Redesigning a minibinder against the ribonuclease VapC

The target, bacterial ribonuclease VapC: MRAYLDSDILIWHLRGEIRALDFIRSLQDSHAYALWIGALQRAEIIFFMRPSEEADTLLFLSEFKTAPVDQVIVDEAGSLYRRWRPSHGIDINDAILAATVMRTGGTLFTLNSKHYPMPGIVVKKAW

The starting 68-residue minibinder: SLEEMARSAMKKFKKALASGSSDAFYELGKELSPEERSLLLVIIVMASGGDYDPDDAFEILFTFFERQ

Predicted structure:
């Protein structure tokens, strides 16, 4: 089953937060999940990392498969954004990740589960 | 507006790319608001996926996300 990790979990891990490390290892040790991220979550880390951290960052990201963003996902994300932004303040990145998980199946892990109110997505707070 | 923010972010991104500095993108990330970063990355990811060129990604972003 796919475990999609939101960028907040990944960023806390790269900053040395032990709860993020423990959480990621618990997913790996369960053998129930393949680790996934969205293309936007990967891009946020890659584009804005310190150059001195590049080797370590790329080694960490090698543990994850990356889901692409195609036109079907963009169309669905637009619908989710218009539906849920007024009531829940979701952003465009939230909508695209939600659409990705809804299309592929799996579980989305995040620290901000309130940004994923959509029916049809399995969301769990990481800690 | 989202369009004005995205155009501004893209202009800064092109300037950072042209600079050749290894730190330019890290520094750019500190200058951009969270929303500006999100809009910039959406355009880049859509264009890099091969389904869109950058101009198409820009138009799709504002057509699909801002209107019914």
């Amino acid at each position: 089953m796919r475990a999609y990790l939101d960028s907040d979990i990944l960023i806390w891990h790269l900053r040395g937060e032990i709860r993020a490390l423990d959480f990621i290892r618990s997913l790996q040790d369960s053998h129930a999940y393949a680790l996934w991220i969205g293309a936007l979550q990967r891009a946020e880390i890659i584009f804005f990392m310190r150059p001195s951290e590049e080797a370590d960052t790329l080694l960490f990201l090698s543990e994850f498969k990356t889901a692409p963003v195609d036109q079907v996902i963009v169309d669905e994300a637009g619908s989710l954004y218009r539906r849920w932004r007024p009531s829940h303040g979701i952003d465009i990145n939230d909508a695209i990740l939600a659409a990705t998980v809804m299309r592929t199946g799996g579980t989305l892990f995040t620290l901000n589960s309130k940004h994923y109110p959509m029916p049809g997505i399995v969301v769990k707070k990481a800690w | 507006s989202l369009e004005e923010m995205a155009r501004s972010a893209m202009k800064k991104f092109k300037k950072a790319l042209a600079s050749g500095s290894s730190d330019a993108f890290y520094e750019l990330g500190k200058e951009l608001s969270p929303e500006e970063r999100s809009l910039l990355l959406v355009i880049i990811v859509m264009a890099s996926g091969g389904d869109y060129d950058p101009d198409d990604a820009f138009e799709i972003l504002f057509t699909f996300f801002e209107r019914q």

The site on VapC was largely helical. It included a hydrophobic stretch from Ala39 to Phe48, the adjoining Met49, Arg50 and Pro51, a segment from Val69 to Arg82, and the residues from Asp91 to Ile96. The binder's third helix lay at the center of the interface, flanked by its second and fourth. All structures and binding effects described here were computed, not observed. Each trial made substitutions in the binder, starting from the best design so far, called the parent sequence.

The first trial changed serine 38 to lysine, glycine 50 to aspartate and phenylalanine 64 to alanine. Ser38 had hydrogen-bonded to target Asn93, the backbone of Phe64 had bonded to target Arg82, and Gly50 had no steady contact. The substitutions were predicted to boost binding greatly and became part of the parent sequence. Lys38 formed a salt bridge with target Asp91, while Ala64 kept the backbone bond and settled against target Val74. Charge pairing and reduced bulk may both have helped.

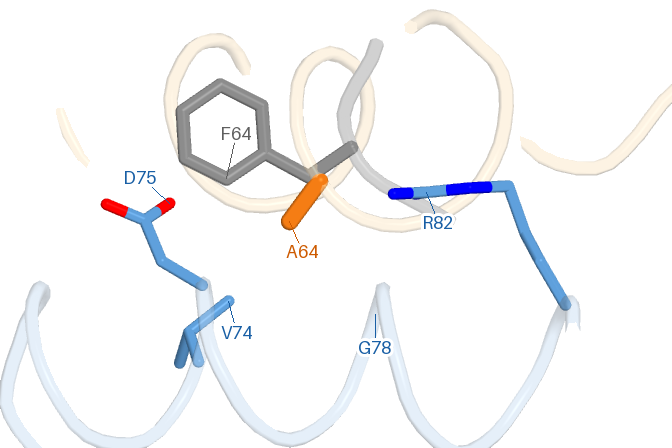
Phenylalanine 64 to alanine near target Val74, Gly78 and Arg82, with the old side chain gray, the new one orange and target residues blue. Dashes in these pictures mark polar contacts in a single prediction; only those that persist from model to model count as bonds in the text.

The second trial changed tyrosine 26 to glutamine and valine 42 to methionine. Tyr26, in the second helix, had rested on target Met49 and Arg50 and hydrogen-bonded to the latter, while Val42, in the third, had met target Leu40 and Ile96. The variant was expected to be a much weaker binder and was discarded. No reliable complex emerged, so neither the lost ring nor the longer side chain could be singled out.

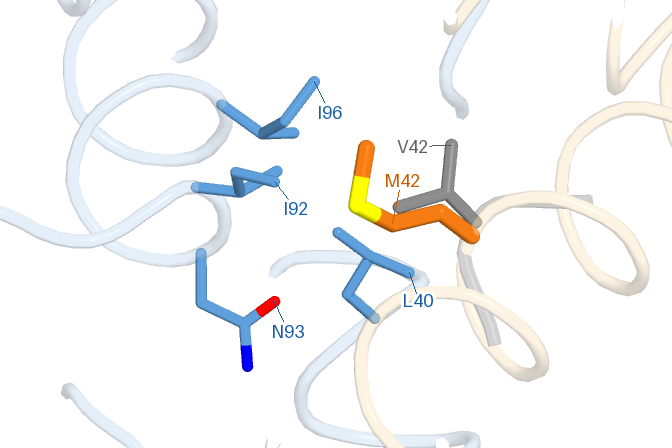
Valine 42 to methionine beside target Leu40, Ile92 and Ile96.

Next came leucine 2 to isoleucine and phenylalanine 65 to aspartate. Leu2 had only grazed target Ile92, whereas Phe65 had filled a pocket lined by target Ala77, Gly78, Tyr81, Ile92 and their neighbors. The pair was predicted to be severely damaging, and the binder could not be placed with confidence. Burying a charge in a nonpolar pocket is costly, which made Asp65 the likelier cause.

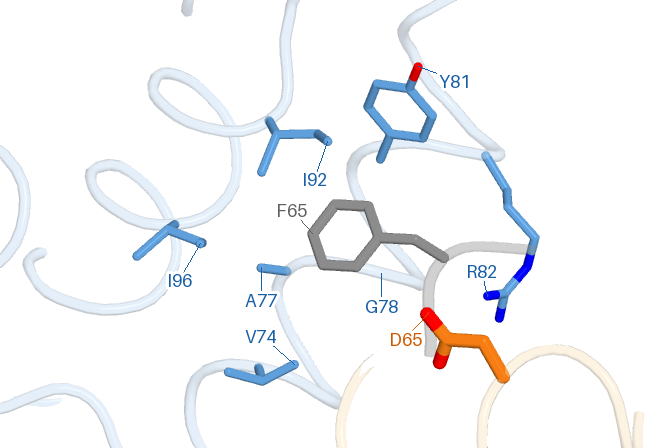
Phenylalanine 65 to aspartate, laid onto the earlier design's pose, among target Ala77, Gly78, Tyr81 and Ile92.

The fourth trial changed arginine 37 to lysine and isoleucine 44 to valine. These third-helix residues had lain against target Phe48 and Phe47, respectively. The modelled interface improved, and both substitutions were carried forward. The smaller side chains kept the same partners, so the contacts did not explain the gain.

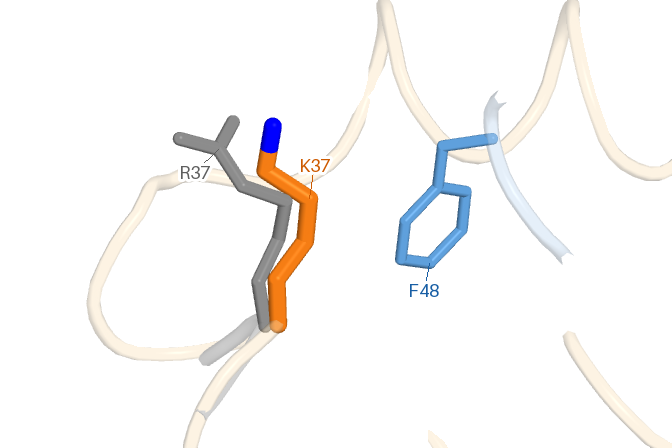
Arginine 37 to lysine beside target Phe48.

The fifth trial combined phenylalanine 13 to tyrosine, aspartate 23 to proline, tyrosine 26 to arginine and valine 42 to proline. Phe13 had touched target Phe47, Asp23 had brushed target Pro51, Tyr26 had covered target Met49 to Pro51, and Val42 had met target Leu40 and Ile96. The set was predicted to diminish binding and was dropped. Of the new residues, only Pro42 held a steady contact, with target Leu40. Proline may have strained the third helix, and Arg26 may have been repelled by target Arg50.

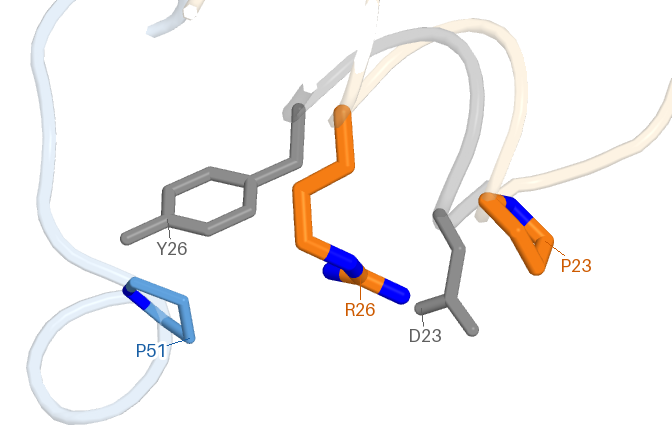
Tyrosine 26 to arginine and aspartate 23 to proline near target Pro51, with the old binder laid onto the new pose.

In the sixth trial, methionine 46 to leucine accompanied glutamate 59 to lysine. Met46 had spanned target Val69 and Val74, while Glu59 had no regular partner. The variant was far inferior by the score, and the parent sequence stood. Leu46 reached only target Val74, and Lys59 made no lasting contact. Either the reduced packing or the charge reversal could have contributed.

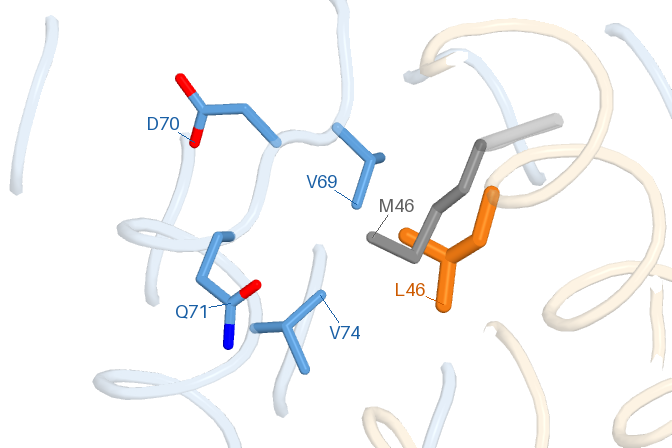
Methionine 46 to leucine near target Val69 and Val74.

The seventh trial changed phenylalanine 13 to isoleucine, phenylalanine 25 to isoleucine, tyrosine 26 to leucine and lysine 38 to methionine. Both phenylalanines had leaned on target Phe47, Tyr26 had bonded to target Arg50, and Lys38 had paired with target Asp91. The modelled interface deteriorated sharply, and nothing was kept. Ile25 still met target Phe47, but Ile13 and Leu26 made little or no contact. Met38 lay against target Leu40, Ile92 and Asn93, which apparently could not make up for the lost rings and salt bridge.

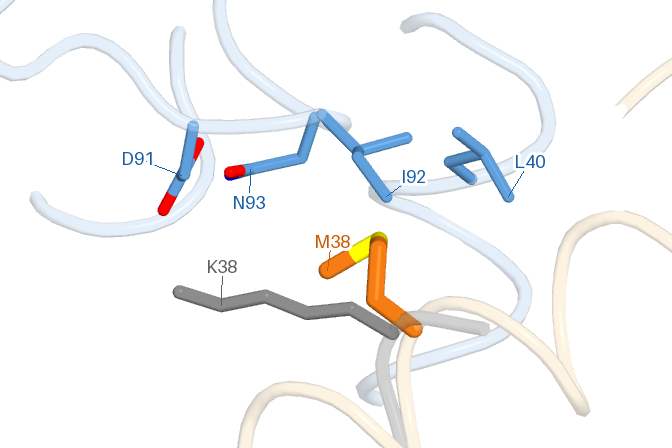
Lysine 38 to methionine among target Leu40, Asp91, Ile92 and Asn93.

The eighth trial changed lysine 12 to glutamine and glycine 49 to threonine, neither of which had steadily touched VapC. The result was expected to be a weaker binder and was set aside. The new residues also stayed clear of the target, and binder Phe25 lost its contact with target Phe47, suggesting an indirect effect.

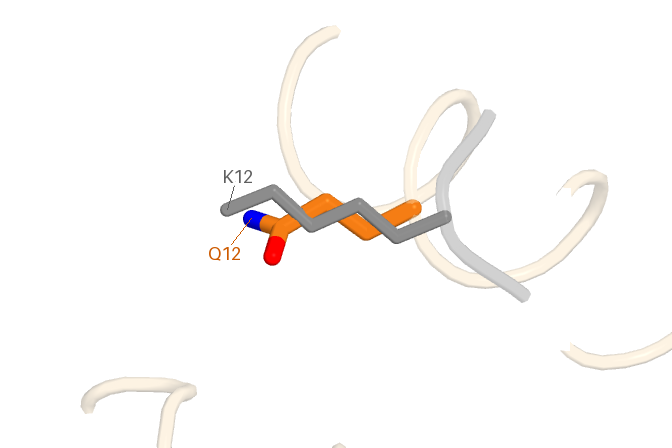
Lysine 12 to glutamine, with no target residue close enough to be drawn.

Phenylalanine 25 to glutamine was then tried with phenylalanine 65 to arginine. The old rings had engaged target Phe47 and the pocket beside target Tyr81, respectively. The substitutions were predicted to diminish binding drastically and were rejected. No dependable binding position was found, plausibly because polar groups had replaced hydrophobic anchors on both flanks.

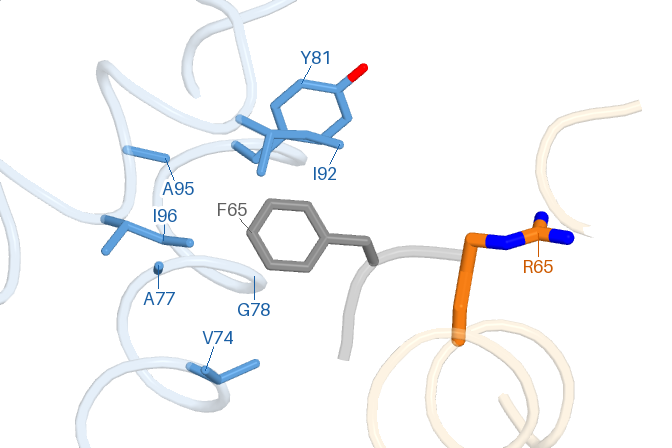
Phenylalanine 65 to arginine, laid onto the earlier design's pose, among target Ala77, Tyr81 and Ile92.

The tenth trial changed valine 42 to isoleucine and leucine 61 to threonine. Val42 had fitted against target Leu40 and Ile96, and Leu61 had skimmed target Val74. The pair was predicted to be highly damaging and went no further. Ile42 traded target Ile96 for Ile92, binder Val45 lost target Leu40, and Thr61 remained marginal. The extra bulk may have shifted the third helix, or threonine may have weakened the binder's own packing.

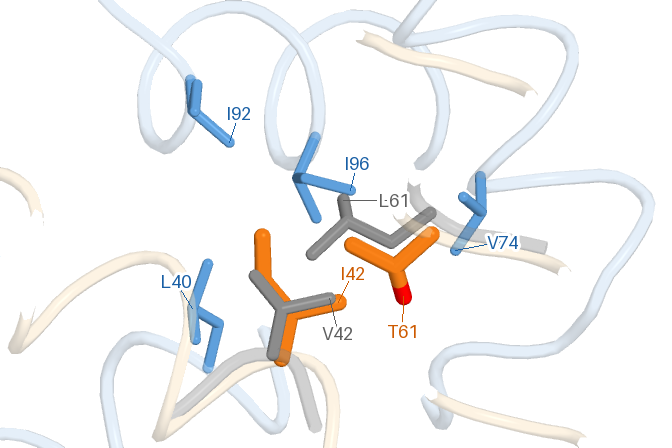
Valine 42 to isoleucine and leucine 61 to threonine near target Leu40, Val74, Ile92 and Ile96.

The eleventh trial changed glycine 29 to serine and alanine 64 to valine. Gly29 had lain just within reach of target Phe48, and Ala64 had touched target Val74 and bonded to Arg82. The variant was much inferior by the score and was not retained. Its placement was uncertain, although crowding was a possible cause, since both substitutions enlarged small residues.

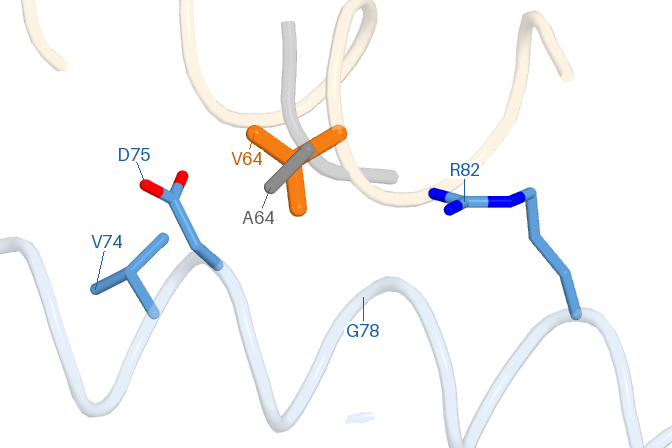
Alanine 64 to valine near target Val74, Gly78 and Arg82.

The twelfth trial joined phenylalanine 13 to tyrosine, serine 22 to lysine, methionine 46 to leucine and tyrosine 52 to isoleucine. The old residues had contacted, in order, target Phe47, Pro51, the Val69 and Val74 pair, and Asp70 with Gln71. The set was predicted to be advantageous and gave a new parent sequence. Tyr13 kept target Phe47, Leu46 met target Asp70 and Val74, and Lys22 and Ile52 had no steady partners. Binder Leu28 and Leu32 now reached target Phe48, perhaps outweighing the lost contacts. Tyr13 and Leu46 had both appeared in discarded variants, a reminder that a combination's result need not apply to each member.

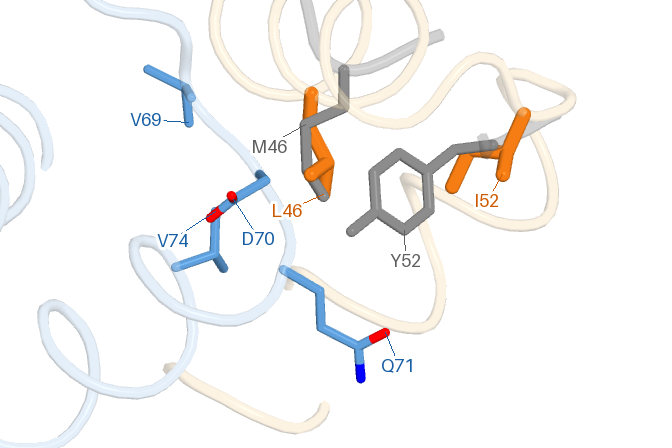
Methionine 46 to leucine and tyrosine 52 to isoleucine beside target Val69, Asp70, Gln71 and Val74.

The thirteenth trial changed leucine 28 to phenylalanine and alanine 64 to glutamate. Leu28 had rested on target Phe48, and Ala64 on target Val74. The modelled interface deteriorated greatly, leaving the parent sequence unchanged. Phe28 lost contact with VapC. Glu64 gained a salt bridge with target Arg82 but also approached target Asp75, where repulsion and crowding may have cancelled any benefit.

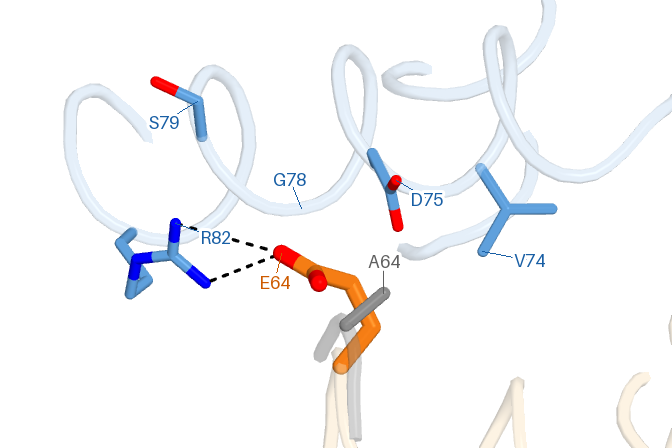
Alanine 64 to glutamate near target Val74, Asp75 and Arg82.

Tyrosine 26 to tryptophan was next paired with lysine 37 to alanine. Tyr26 had contacted target Pro51 and hydrogen-bonded to Arg50, while Lys37 had lain on target Phe48. The variant was expected to be a weaker binder and was dropped. Trp26 kept only target Pro51. Ala37 touched target Phe47 and Phe48, but binder Tyr13, Phe25 and Leu28 came away from those rings, suggesting that this flank had loosened.

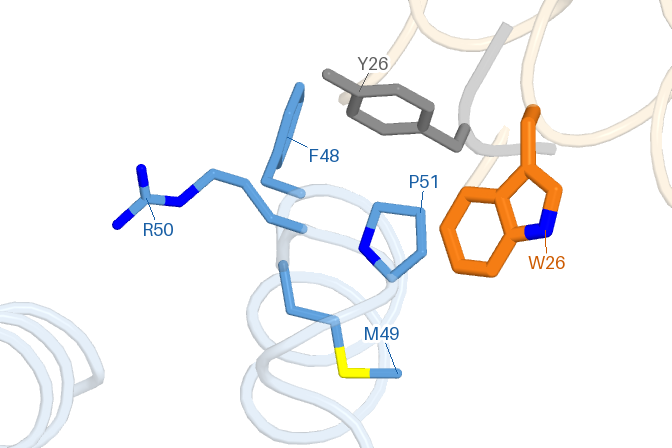
Tyrosine 26 to tryptophan beside target Met49, Arg50 and Pro51.

The fifteenth trial changed tyrosine 26 to threonine, leucine 28 to isoleucine, valine 42 to phenylalanine and phenylalanine 65 to tyrosine. The old residues had engaged, in order, target Arg50 and Pro51, Phe48, Leu40 and Ile96, and the Tyr81 pocket. The set was predicted to diminish binding severely and was discarded. With no trustworthy complex and so many contacts disturbed at once, the cause could not be assigned.

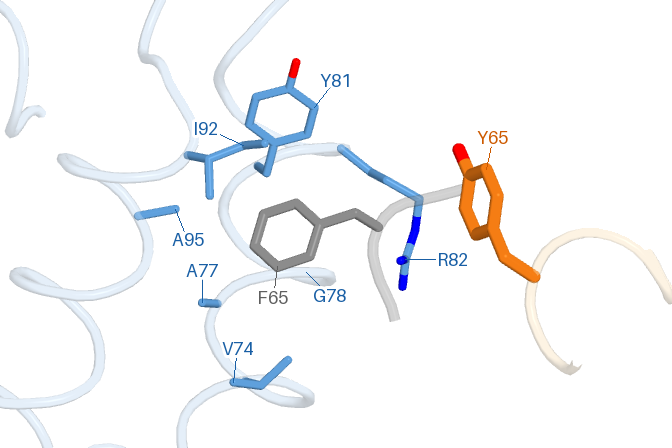
Phenylalanine 65 to tyrosine, laid onto the earlier design's pose, among target Ala77, Tyr81 and Ile92.

The sixteenth trial changed glycine 49 to threonine and phenylalanine 62 to isoleucine. Gly49 had by now come to graze target Val69, while Phe62 had no steady contact. The variant was superior by the score and became the parent sequence. Thr49 lay against target Val69 and Asp70 and hydrogen-bonded to the Val69 backbone, whereas Ile62 stayed off the target. That bond offered a likely explanation, but threonine had made no such contact in the eighth trial, so its value seemed to depend on the surrounding sequence.

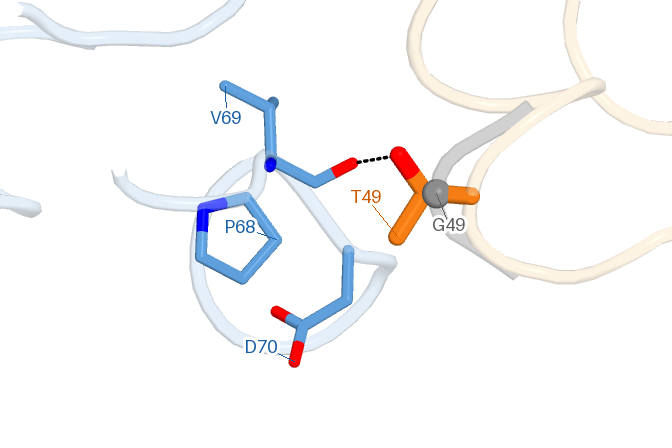
Glycine 49 to threonine beside target Pro68, Val69 and Asp70.

The seventeenth trial changed phenylalanine 25 to methionine, valine 42 to leucine and aspartate 50 to proline. Phe25 had touched target Phe47, Val42 had met target Leu40 and Ile96, and Asp50 had come to hydrogen-bond to the backbone of target Gln71. The set was predicted to be damaging and was not adopted. Met25 and Leu42 kept their partners, but Pro50 had none, and binder Leu46 and Thr49 lost nearby contacts. Proline may have distorted the end of the third helix.

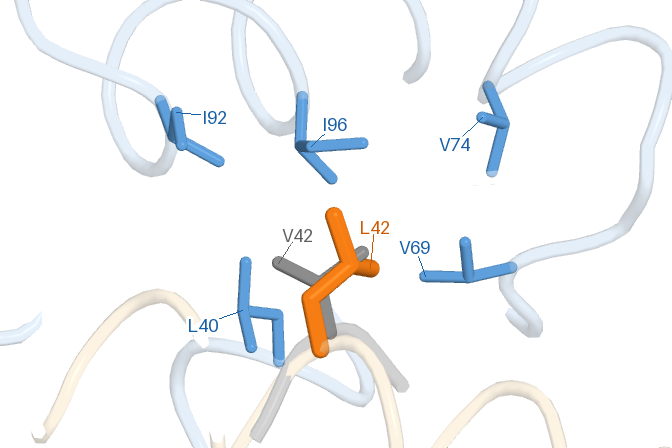
Valine 42 to leucine among target Leu40, Ile92 and Ile96.

The best design overall came from the sixteenth trial and also carried the substitutions of the first, fourth and twelfth. It was expected to be a much stronger binder than the starting design, and its interface was modelled with confidence.

Its sequence was: SLEEMARSAMKKYKKALASGSKDAFYELGKELSPEEKKLLLVIVVLASTDDIDPDDAFEILITAFERQ

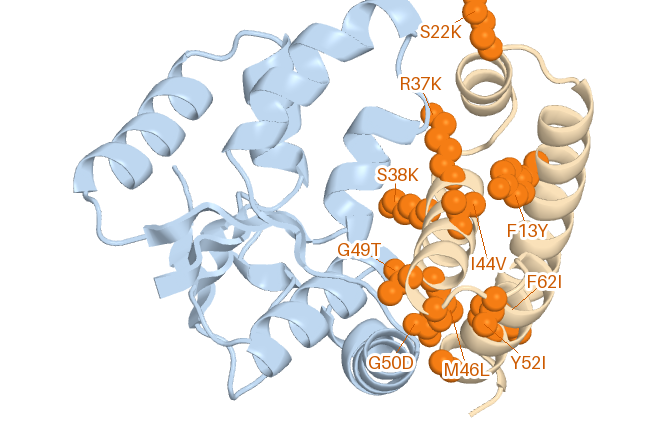
The final complex, with the target pale blue, the binder pale orange and side chains that differ from the start as orange spheres.

Against VapC, the predictions favored a hydrophobic third helix, with binder Leu41, Val42, Val44 and Val45 covering target Ala39, Leu40, Phe47, Phe48, Val69 and Ile96. On one flank they favored aromatic rings at binder positions 13 and 25 against target Phe47, aliphatic chains at 28, 32 and 37 against target Phe48, and tyrosine at 26 to bond with target Arg50. On the other they favored phenylalanine at 65 in the pocket beside target Tyr81, next to a small alanine at 64. Polar contacts completed the interface, with binder Lys38 pairing with target Asp91, and binder Thr49 and Asp50 bonding to the backbone of target Val69 and Gln71.

The predictions disfavored charge at binder position 65, side chains larger than alanine at 64, proline in the third helix, and every tested replacement of binder Phe25, Tyr26 or Val42. Because substitutions were always made in groups, these preferences rested on recurring patterns and modelled contacts, and none was established for a single position alone.